# Fitting a nanobody to a DRBM domain-containing protein

The site on this DRBM domain-containing protein posed a mixed chemical problem. Its strands exposed greasy side chains right beside charged ones, so a binder had to cover the former without leaving the latter cut off from water and unpaired.

Target sequence: MDVVELMEWLAERGCSVVFKADGERAQGRRWMVIVTGGALGAEGFFRADLSSAEACVEAALEHLAKQQISPFT

Starting nanobody (VHH): QLQLQESGPGLVKPSETLSLTCTVSGGGSISEGYALGWIRQPPGKGLEWIGDIDHGGEAQYNPSLENRVTISVDTSKNQFSLKLSSVTAADTAVYYCARMDYDGGYITNKRVRGQGTLVTVSS

Structure prediction before any mutation:
Amino acid sequence: MDVVELMEWLAERGCSVVFKADGERAQGRRWMVIVTGGALGAEGFFRADLSSAEACVEAALEHLAKQQISPFT
Amino acid sequence: QLQLQESGPGLVKPSETLSLTCTVSGGGSISEGYALGWIRQPPGKGLEWIGDIDHGGEAQYNPSLENRVTISVDTSKNQFSLKLSSVTAADTAVYYCARMDYDGGYITNKRVRGQGTLVTVSS
């Protein structure tokens, strides 16, 4: 599942989702993902700052799995 | 214990600038493991991340708001501020200042965010 697919899947479930790359940041934190609301609940909030978009997708999917909200389960 | 308190006007007119201050007390300095920032919750909706600033002064903003938002810090007063320009009724929300963890933590514990302040955008 790529960034676009994950963002669409989350948006369909009412979440606000941000993916951002910032070339001025250190490589290990260049990418960020933030997911709020929707299927995570009104006070749901997840953030990861990682080295790649793929790592951010994996972190988000792992978090969703812990919440029992996964596109693969 | 780290304590966060929001302050600012509860009513803002459309097209004007929403301005809030977060006062930080009871804790040590901001560490490398987190930032302080702003989130909001429109009535009946989920939380939305606005932005944050780390101990080194590096700010990150929600791209949907980036053109209208500035977060700044006054270390002499242990204060962080939010300015959101050109507001509309869609900006009506409860605004929280909060601790932002970088390693995928939830910021749902009352000990890591303020009580929130309602800002209404209305003529």

Residues are numbered sequentially along each chain, rather than by an antibody scheme. All structures were predicted, and all binding effects were computed from them rather than measured.

At the outset, the binder's framework Trp49 lay against target Met32, Ile34 and Phe45, while its Asp52 and Arg113 paired with target Arg47 and Glu43, respectively. This nanobody was the first working design, and substitutions were carried forward only when predicted binding improved.

## 1. Glutamine 60 to tyrosine

In the binder's CDR2, Gln60 hydrogen-bonded to target Lys20 and Asp22 and rested against Arg25. The takeaway for tyrosine was that predicted binding deteriorated. No reliable pose emerged, though a rigid ring may have fitted this polar spot poorly.

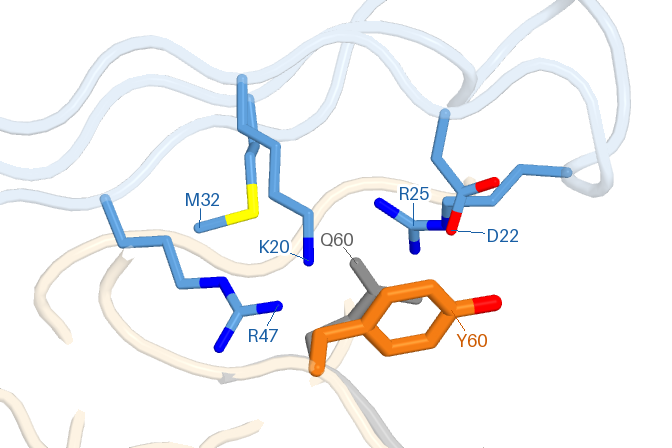
Glutamine 60 (gray) to tyrosine (orange), overlaid on the earlier pose, with target Lys20, Asp22, Arg25, Met32 and Arg47 in blue. Here and below, any dashes link polar atoms that lie close in one sampled model; some don't hold up in repeat predictions, and the text doesn't count them.

## 2. Glutamate 58 to tryptophan and glycine 104 to tryptophan

CDR2's Glu58 formed a salt bridge with target Arg25 but sat near the like-charged Asp22, while CDR3's Gly104 had no stable partner. The binder bearing both tryptophans was predicted to stick about as well as the working design. Trp58 leaned on target Glu24, Trp104 found no partner, and binder Gln60 lost its hydrogen bonds. New packing may have offset the polar losses.

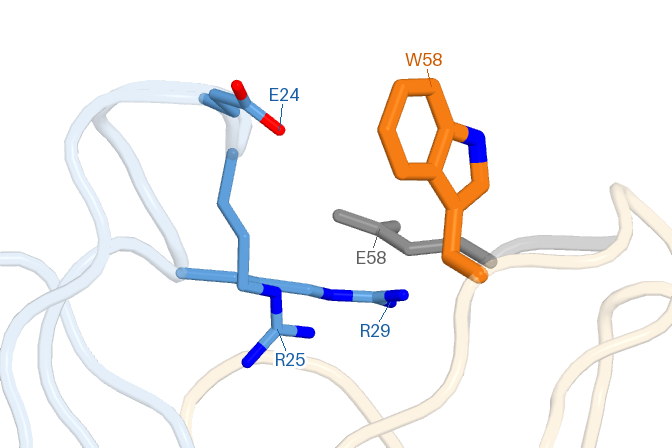
Glutamate 58 to tryptophan, with target Glu24, Arg25 and Arg29.

## 3. Aspartate 103 to glycine

Asp103 in CDR3 had no lasting contact with the target. Predicted affinity was retained with glycine. It made no contact either, suggesting that the carboxylate contributed little in this pose.

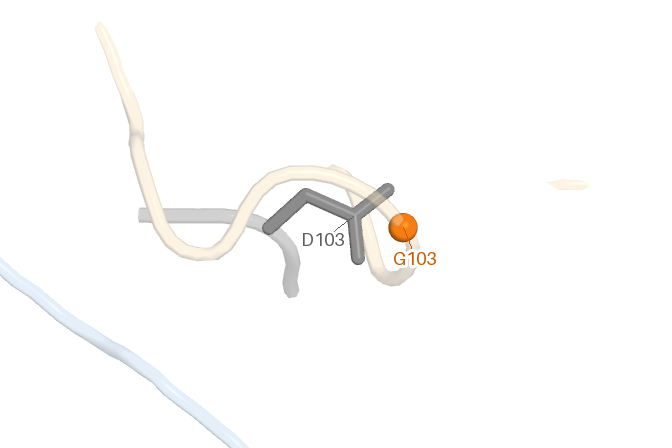
Aspartate 103 to glycine, with no target residue near enough to draw.

## 4. Glycine 104 to serine

The binder's Gly104 likewise lacked a regular partner. With serine there, the modelled nanobody ended up binding about as well as before. The added hydroxyl engaged nothing on the target and probably stayed in water.

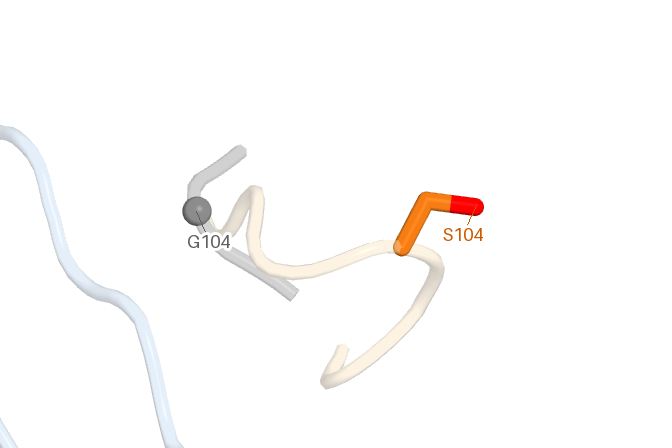
Glycine 104 to serine, with the old binder overlaid on the new pose and no target residue nearby.

## 5. Glutamate 58 to aspartate

Binder Glu58 lay near both an attractive charge, target Arg25, and a repulsive one, Asp22. In this binder, shortening it to aspartate did not appreciably alter predicted binding. Asp58 kept the salt bridge and no longer approached Asp22, so that repulsion had probably been minor.

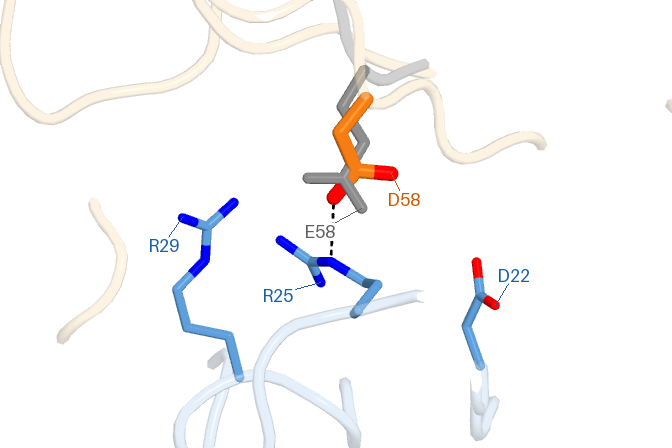
Glutamate 58 to aspartate, with target Asp22, Arg25 and Arg29.

## 6. Aspartate 101 to tyrosine and tyrosine 102 to arginine

In CDR3, Asp101 made no consistent contact, whereas Tyr102 lay against target Arg29, Arg47 and Asp49. The takeaway for this pair was that computed binding deteriorated sharply. The complex could not be modelled with confidence. Arginine may have been repelled by the target's arginines, but neither substitution was tested alone.

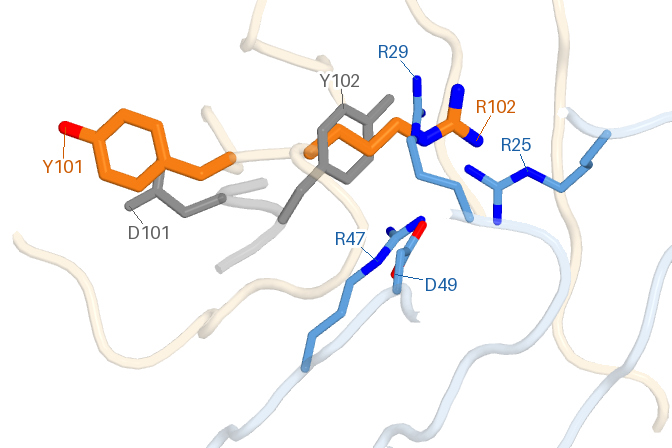
Aspartate 101 to tyrosine and tyrosine 102 to arginine, overlaid on the earlier pose, with target Arg25, Arg29, Arg47 and Asp49.

## 7. Tyrosine 61 to glycine

Tyr61 in CDR2 only grazed target Lys20. The binder bearing glycine was expected to hold on about as well as the working design. Gly61 still grazed Lys20, while neighboring Gln60 lost its hydrogen bonds to target Lys20 and Asp22. As in design 2, those bonds seemed dispensable, perhaps because water could replace them.

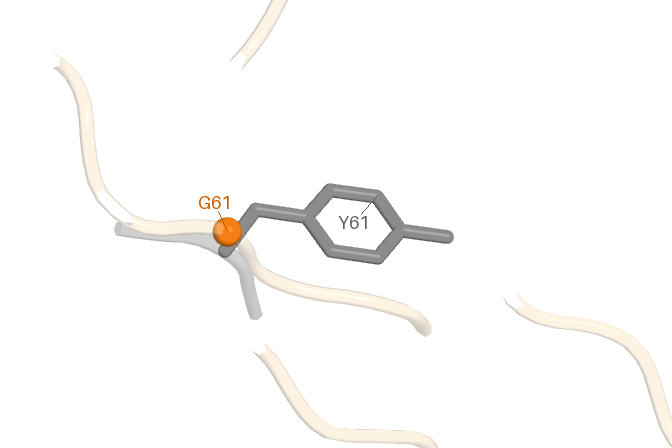
Tyrosine 61 to glycine, with no target residue close enough to show.

## 8. Aspartate 103 to glutamate

Binder Asp103 still had no settled partner on the target. With glutamate, computed affinity stayed near that of the working design. The longer acid also found no partner, so the extra reach apparently offered nothing here.

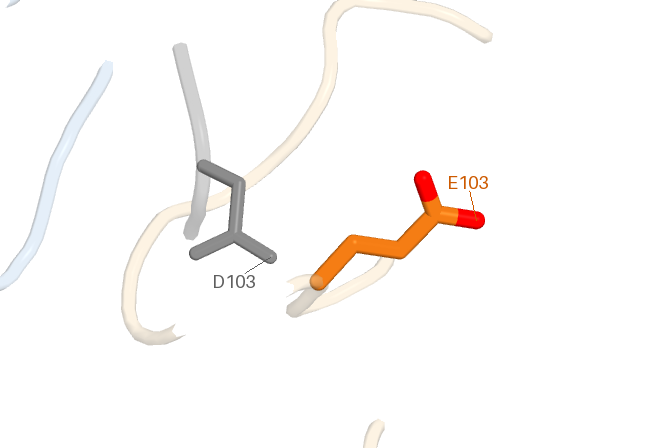
Aspartate 103 to glutamate, with the old binder overlaid on the new pose and no target residue in range.

## 9. Threonine 108 to tyrosine

Thr108 in CDR3 made no persistent contact with the target. With tyrosine, the nanobody ended up binding better in the prediction, and it became the working design.

Tyr108 settled against target Phe45, and the pose shifted. Binder Trp49 gained contact with target Arg47 and lost Met32, Glu58 formed a salt bridge with target Arg29, and Gln60 hydrogen-bonded to target Arg25. Framework Leu47 gave up its backbone hydrogen bonds to target Thr36 and Ala42. Covering more of the phenylalanine ring probably helped, although the rearranged contacts may also have contributed.

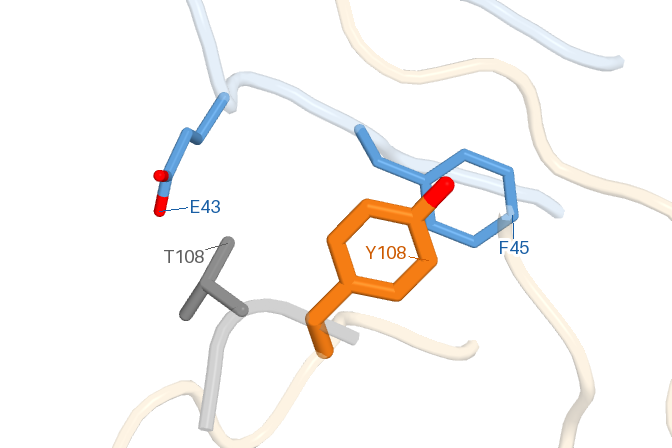
Threonine 108 to tyrosine, with target Glu43 and Phe45.

## 10. Tyrosine 108 to tryptophan

The binder's new Tyr108 rested on target Phe45. Enlarging it to tryptophan left predicted binding essentially unaltered. Trp108 touched target Glu43 as well as Phe45, but tyrosine had apparently already covered the useful surface.

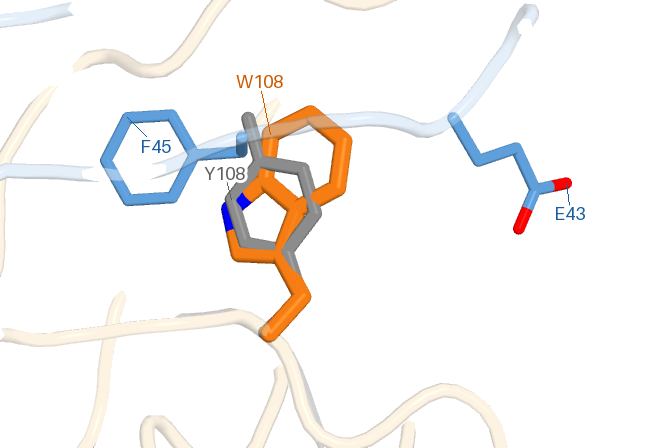
Tyrosine 108 to tryptophan, with target Glu43 and Phe45.

## 11. Lysine 110 to serine

CDR3's Lys110 just brushed target Glu43. The takeaway for serine was that modelled binding weakened. Ser110 brushed the same residue, and binder Trp49 regained target Met32, so the contacts did not explain the decline. One possibility was a lost long-range attraction between lysine and glutamate.

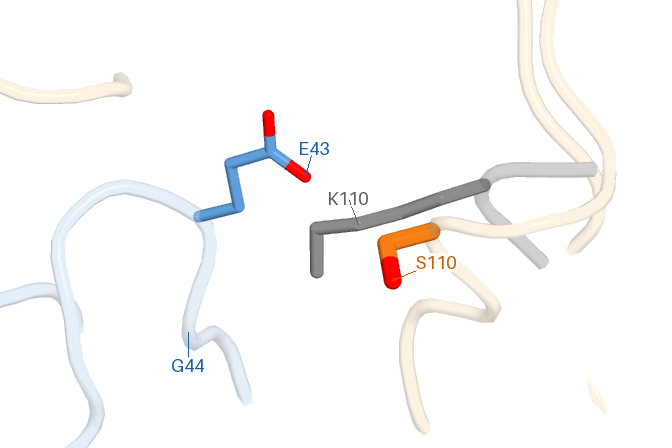
Lysine 110 to serine, with target Glu43 and Gly44.

## 12. Isoleucine 107 to glutamate and tyrosine 108 to valine

In CDR3, Ile107 lightly touched target Phe45, Phe46 and His63, while Tyr108 covered Phe45. The binder bearing both substitutions was predicted to stick about as well as the working design.

Glu107 had no stable partner, but Val108 stayed on Phe45. The pose shifted, undoing the contacts that binder Trp49, Glu58 and Gln60 had gained in design 9. In exchange, Leu47 recovered its backbone hydrogen bonds, and the backbone of binder Glu32 bonded to target Arg29. A nonpolar contact at 108 may therefore have mattered more than a ring, though the accompanying changes clouded the comparison.

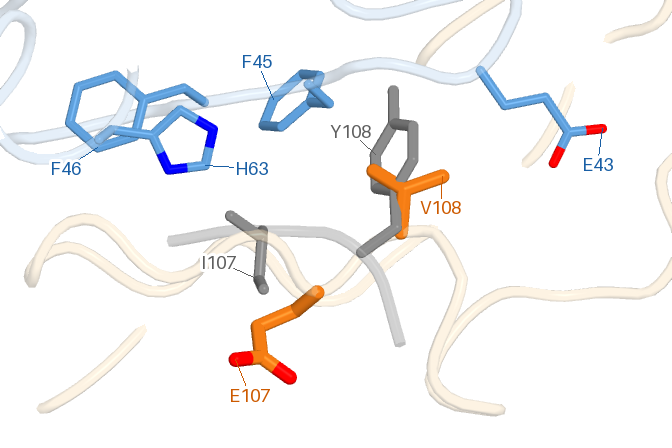
Isoleucine 107 to glutamate and tyrosine 108 to valine, with target Glu43, Phe45, Phe46 and His63.

## 13. Glutamine 60 to threonine

Binder Gln60 now hydrogen-bonded to target Arg25 and lay against Arg47. With threonine, predicted affinity improved over the working design, and the substitution was kept. Thr60 held the Arg47 contact without the bond to Arg25. A compact side chain with less flexibility to lose may have suited this spot, consistent with bulky tyrosine's poor showing in the starting design.

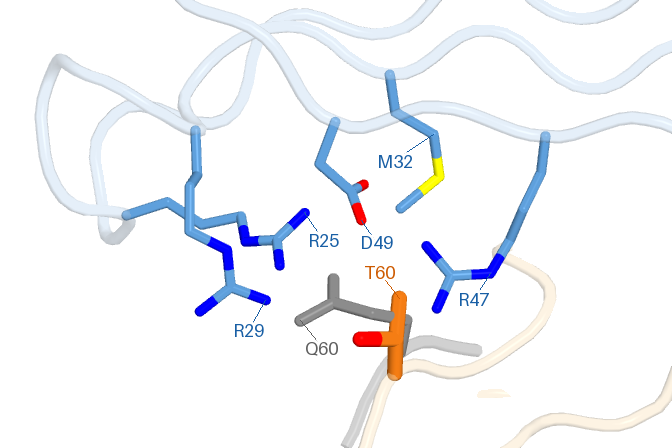
Glutamine 60 to threonine, with target Arg25, Arg29, Met32, Arg47 and Asp49.

## 14. Aspartate 52 to alanine

Asp52 in CDR2 formed a salt bridge with target Arg47. With alanine, the modelled nanobody ended up binding far worse. No trustworthy pose remained. Removing the carboxylate probably left Arg47 hemmed in by binder side chains without a countercharge, a costly state for a group that water solvates well.

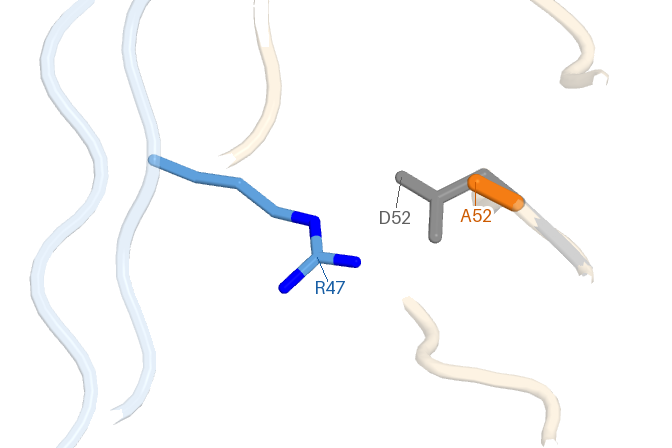
Aspartate 52 to alanine, overlaid on the earlier pose, with target Arg47.

## 15. Tyrosine 106 to histidine

CDR3's Tyr106 lay against target Arg47, and their backbones shared a hydrogen bond. In this binder, histidine reduced predicted binding. His106 preserved both interactions, so contacts alone gave no explanation. Tyrosine's larger, electron-rich ring may have been the better partner for a positive charge.

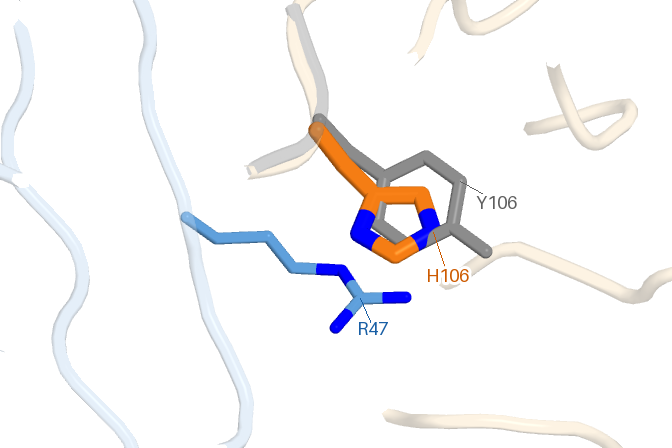
Tyrosine 106 to histidine, with target Arg47.

## 16. Alanine 35 to asparagine and glycine 56 to threonine

Neither Ala35 in CDR1 nor Gly56 in CDR2 consistently reached the target. The takeaway for this pair was that predicted binding improved, and both entered the working design. Asn35 skimmed target Arg47, while Thr56 had no partner. So faint a contact did not explain the gain, and neither substitution could be credited alone.

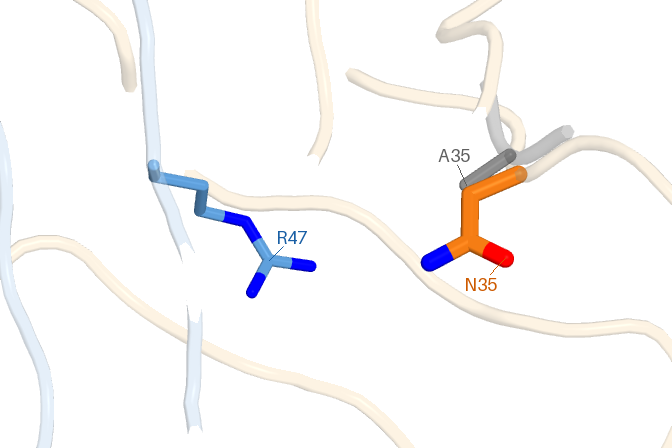
Alanine 35 to asparagine, with target Arg47.

## 17. Isoleucine 107 to valine

By now, binder Ile107 sat against target Phe46. The binder bearing valine was expected to stick about as well as the working design. Val107 kept that contact, suggesting that isoleucine's extra carbon added little.

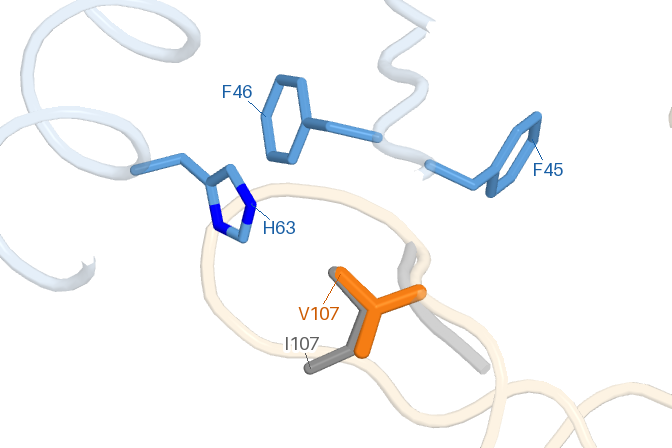
Isoleucine 107 to valine, with target Phe45, Phe46 and His63.

## 18. Aspartate 103 to alanine and glycine 105 to alanine

CDR3's Asp103 had acquired a salt bridge with target Lys66, and Gly105 lightly touched target Phe46, Arg47 and Ala48. With both alanines, predicted affinity fell far below that of the working design.

Ala103 scarcely reached Lys66, Ala105 pressed on Phe46, and binder Arg113 lost its salt bridge to target Glu43. Either lost charge pairing or a methyl group crowding the loop could have been responsible. The tolerance at 103 in designs 3 and 8 predated its salt bridge, so it could not settle the question.

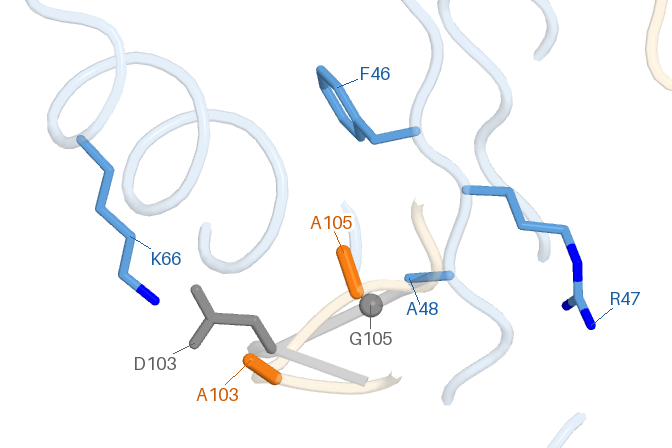
Aspartate 103 to alanine and glycine 105 to alanine, with target Phe46, Arg47, Ala48 and Lys66.

## The final design and what the target wanted

Design 16 was the best overall, combining alanine 35 to asparagine, glycine 56 to threonine, glutamine 60 to threonine and threonine 108 to tyrosine. Its predicted binding was far better than the starting nanobody's, with moderate confidence in the modelled interface.

Final sequence: QLQLQESGPGLVKPSETLSLTCTVSGGGSISEGYNLGWIRQPPGKGLEWIGDIDHTGEATYNPSLENRVTISVDTSKNQFSLKLSSVTAADTAVYYCARMDYDGGYIYNKRVRGQGTLVTVSS

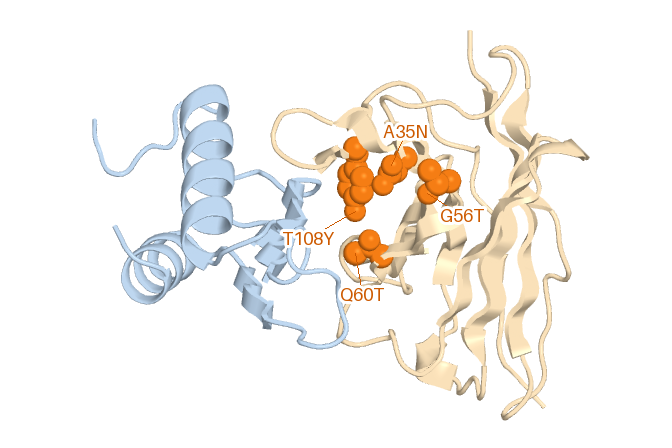
The final complex, with the target pale blue, the binder pale orange and side chains that differ from the start as orange spheres.

The predictions favored a binder that covered target Phe45 and Phe46 while satisfying Arg47. Binder Trp49, Met100 and Tyr108 covered Phe45, with tryptophan serving about equally at 108, and isoleucine or valine at 107 met Phe46. Around target Arg47, the preferred binder residues were an acid at 52, compact threonine at 60 and tyrosine at 106, with Asn35 and Thr56 supported only as a pair. Binder Glu58, Glu66, Asp103 and Arg113 added salt bridges to target Arg29, Lys20, Lys66 and Glu43, respectively, although 58 had tolerated change early on.

The predictions disfavored tyrosine at binder position 60, histidine at 106 and serine in place of Lys110. They weighed most heavily against removing the acid at 52, introducing Tyr101 together with Arg102, and replacing both Asp103 and Gly105 with alanine once that loop lay against the target.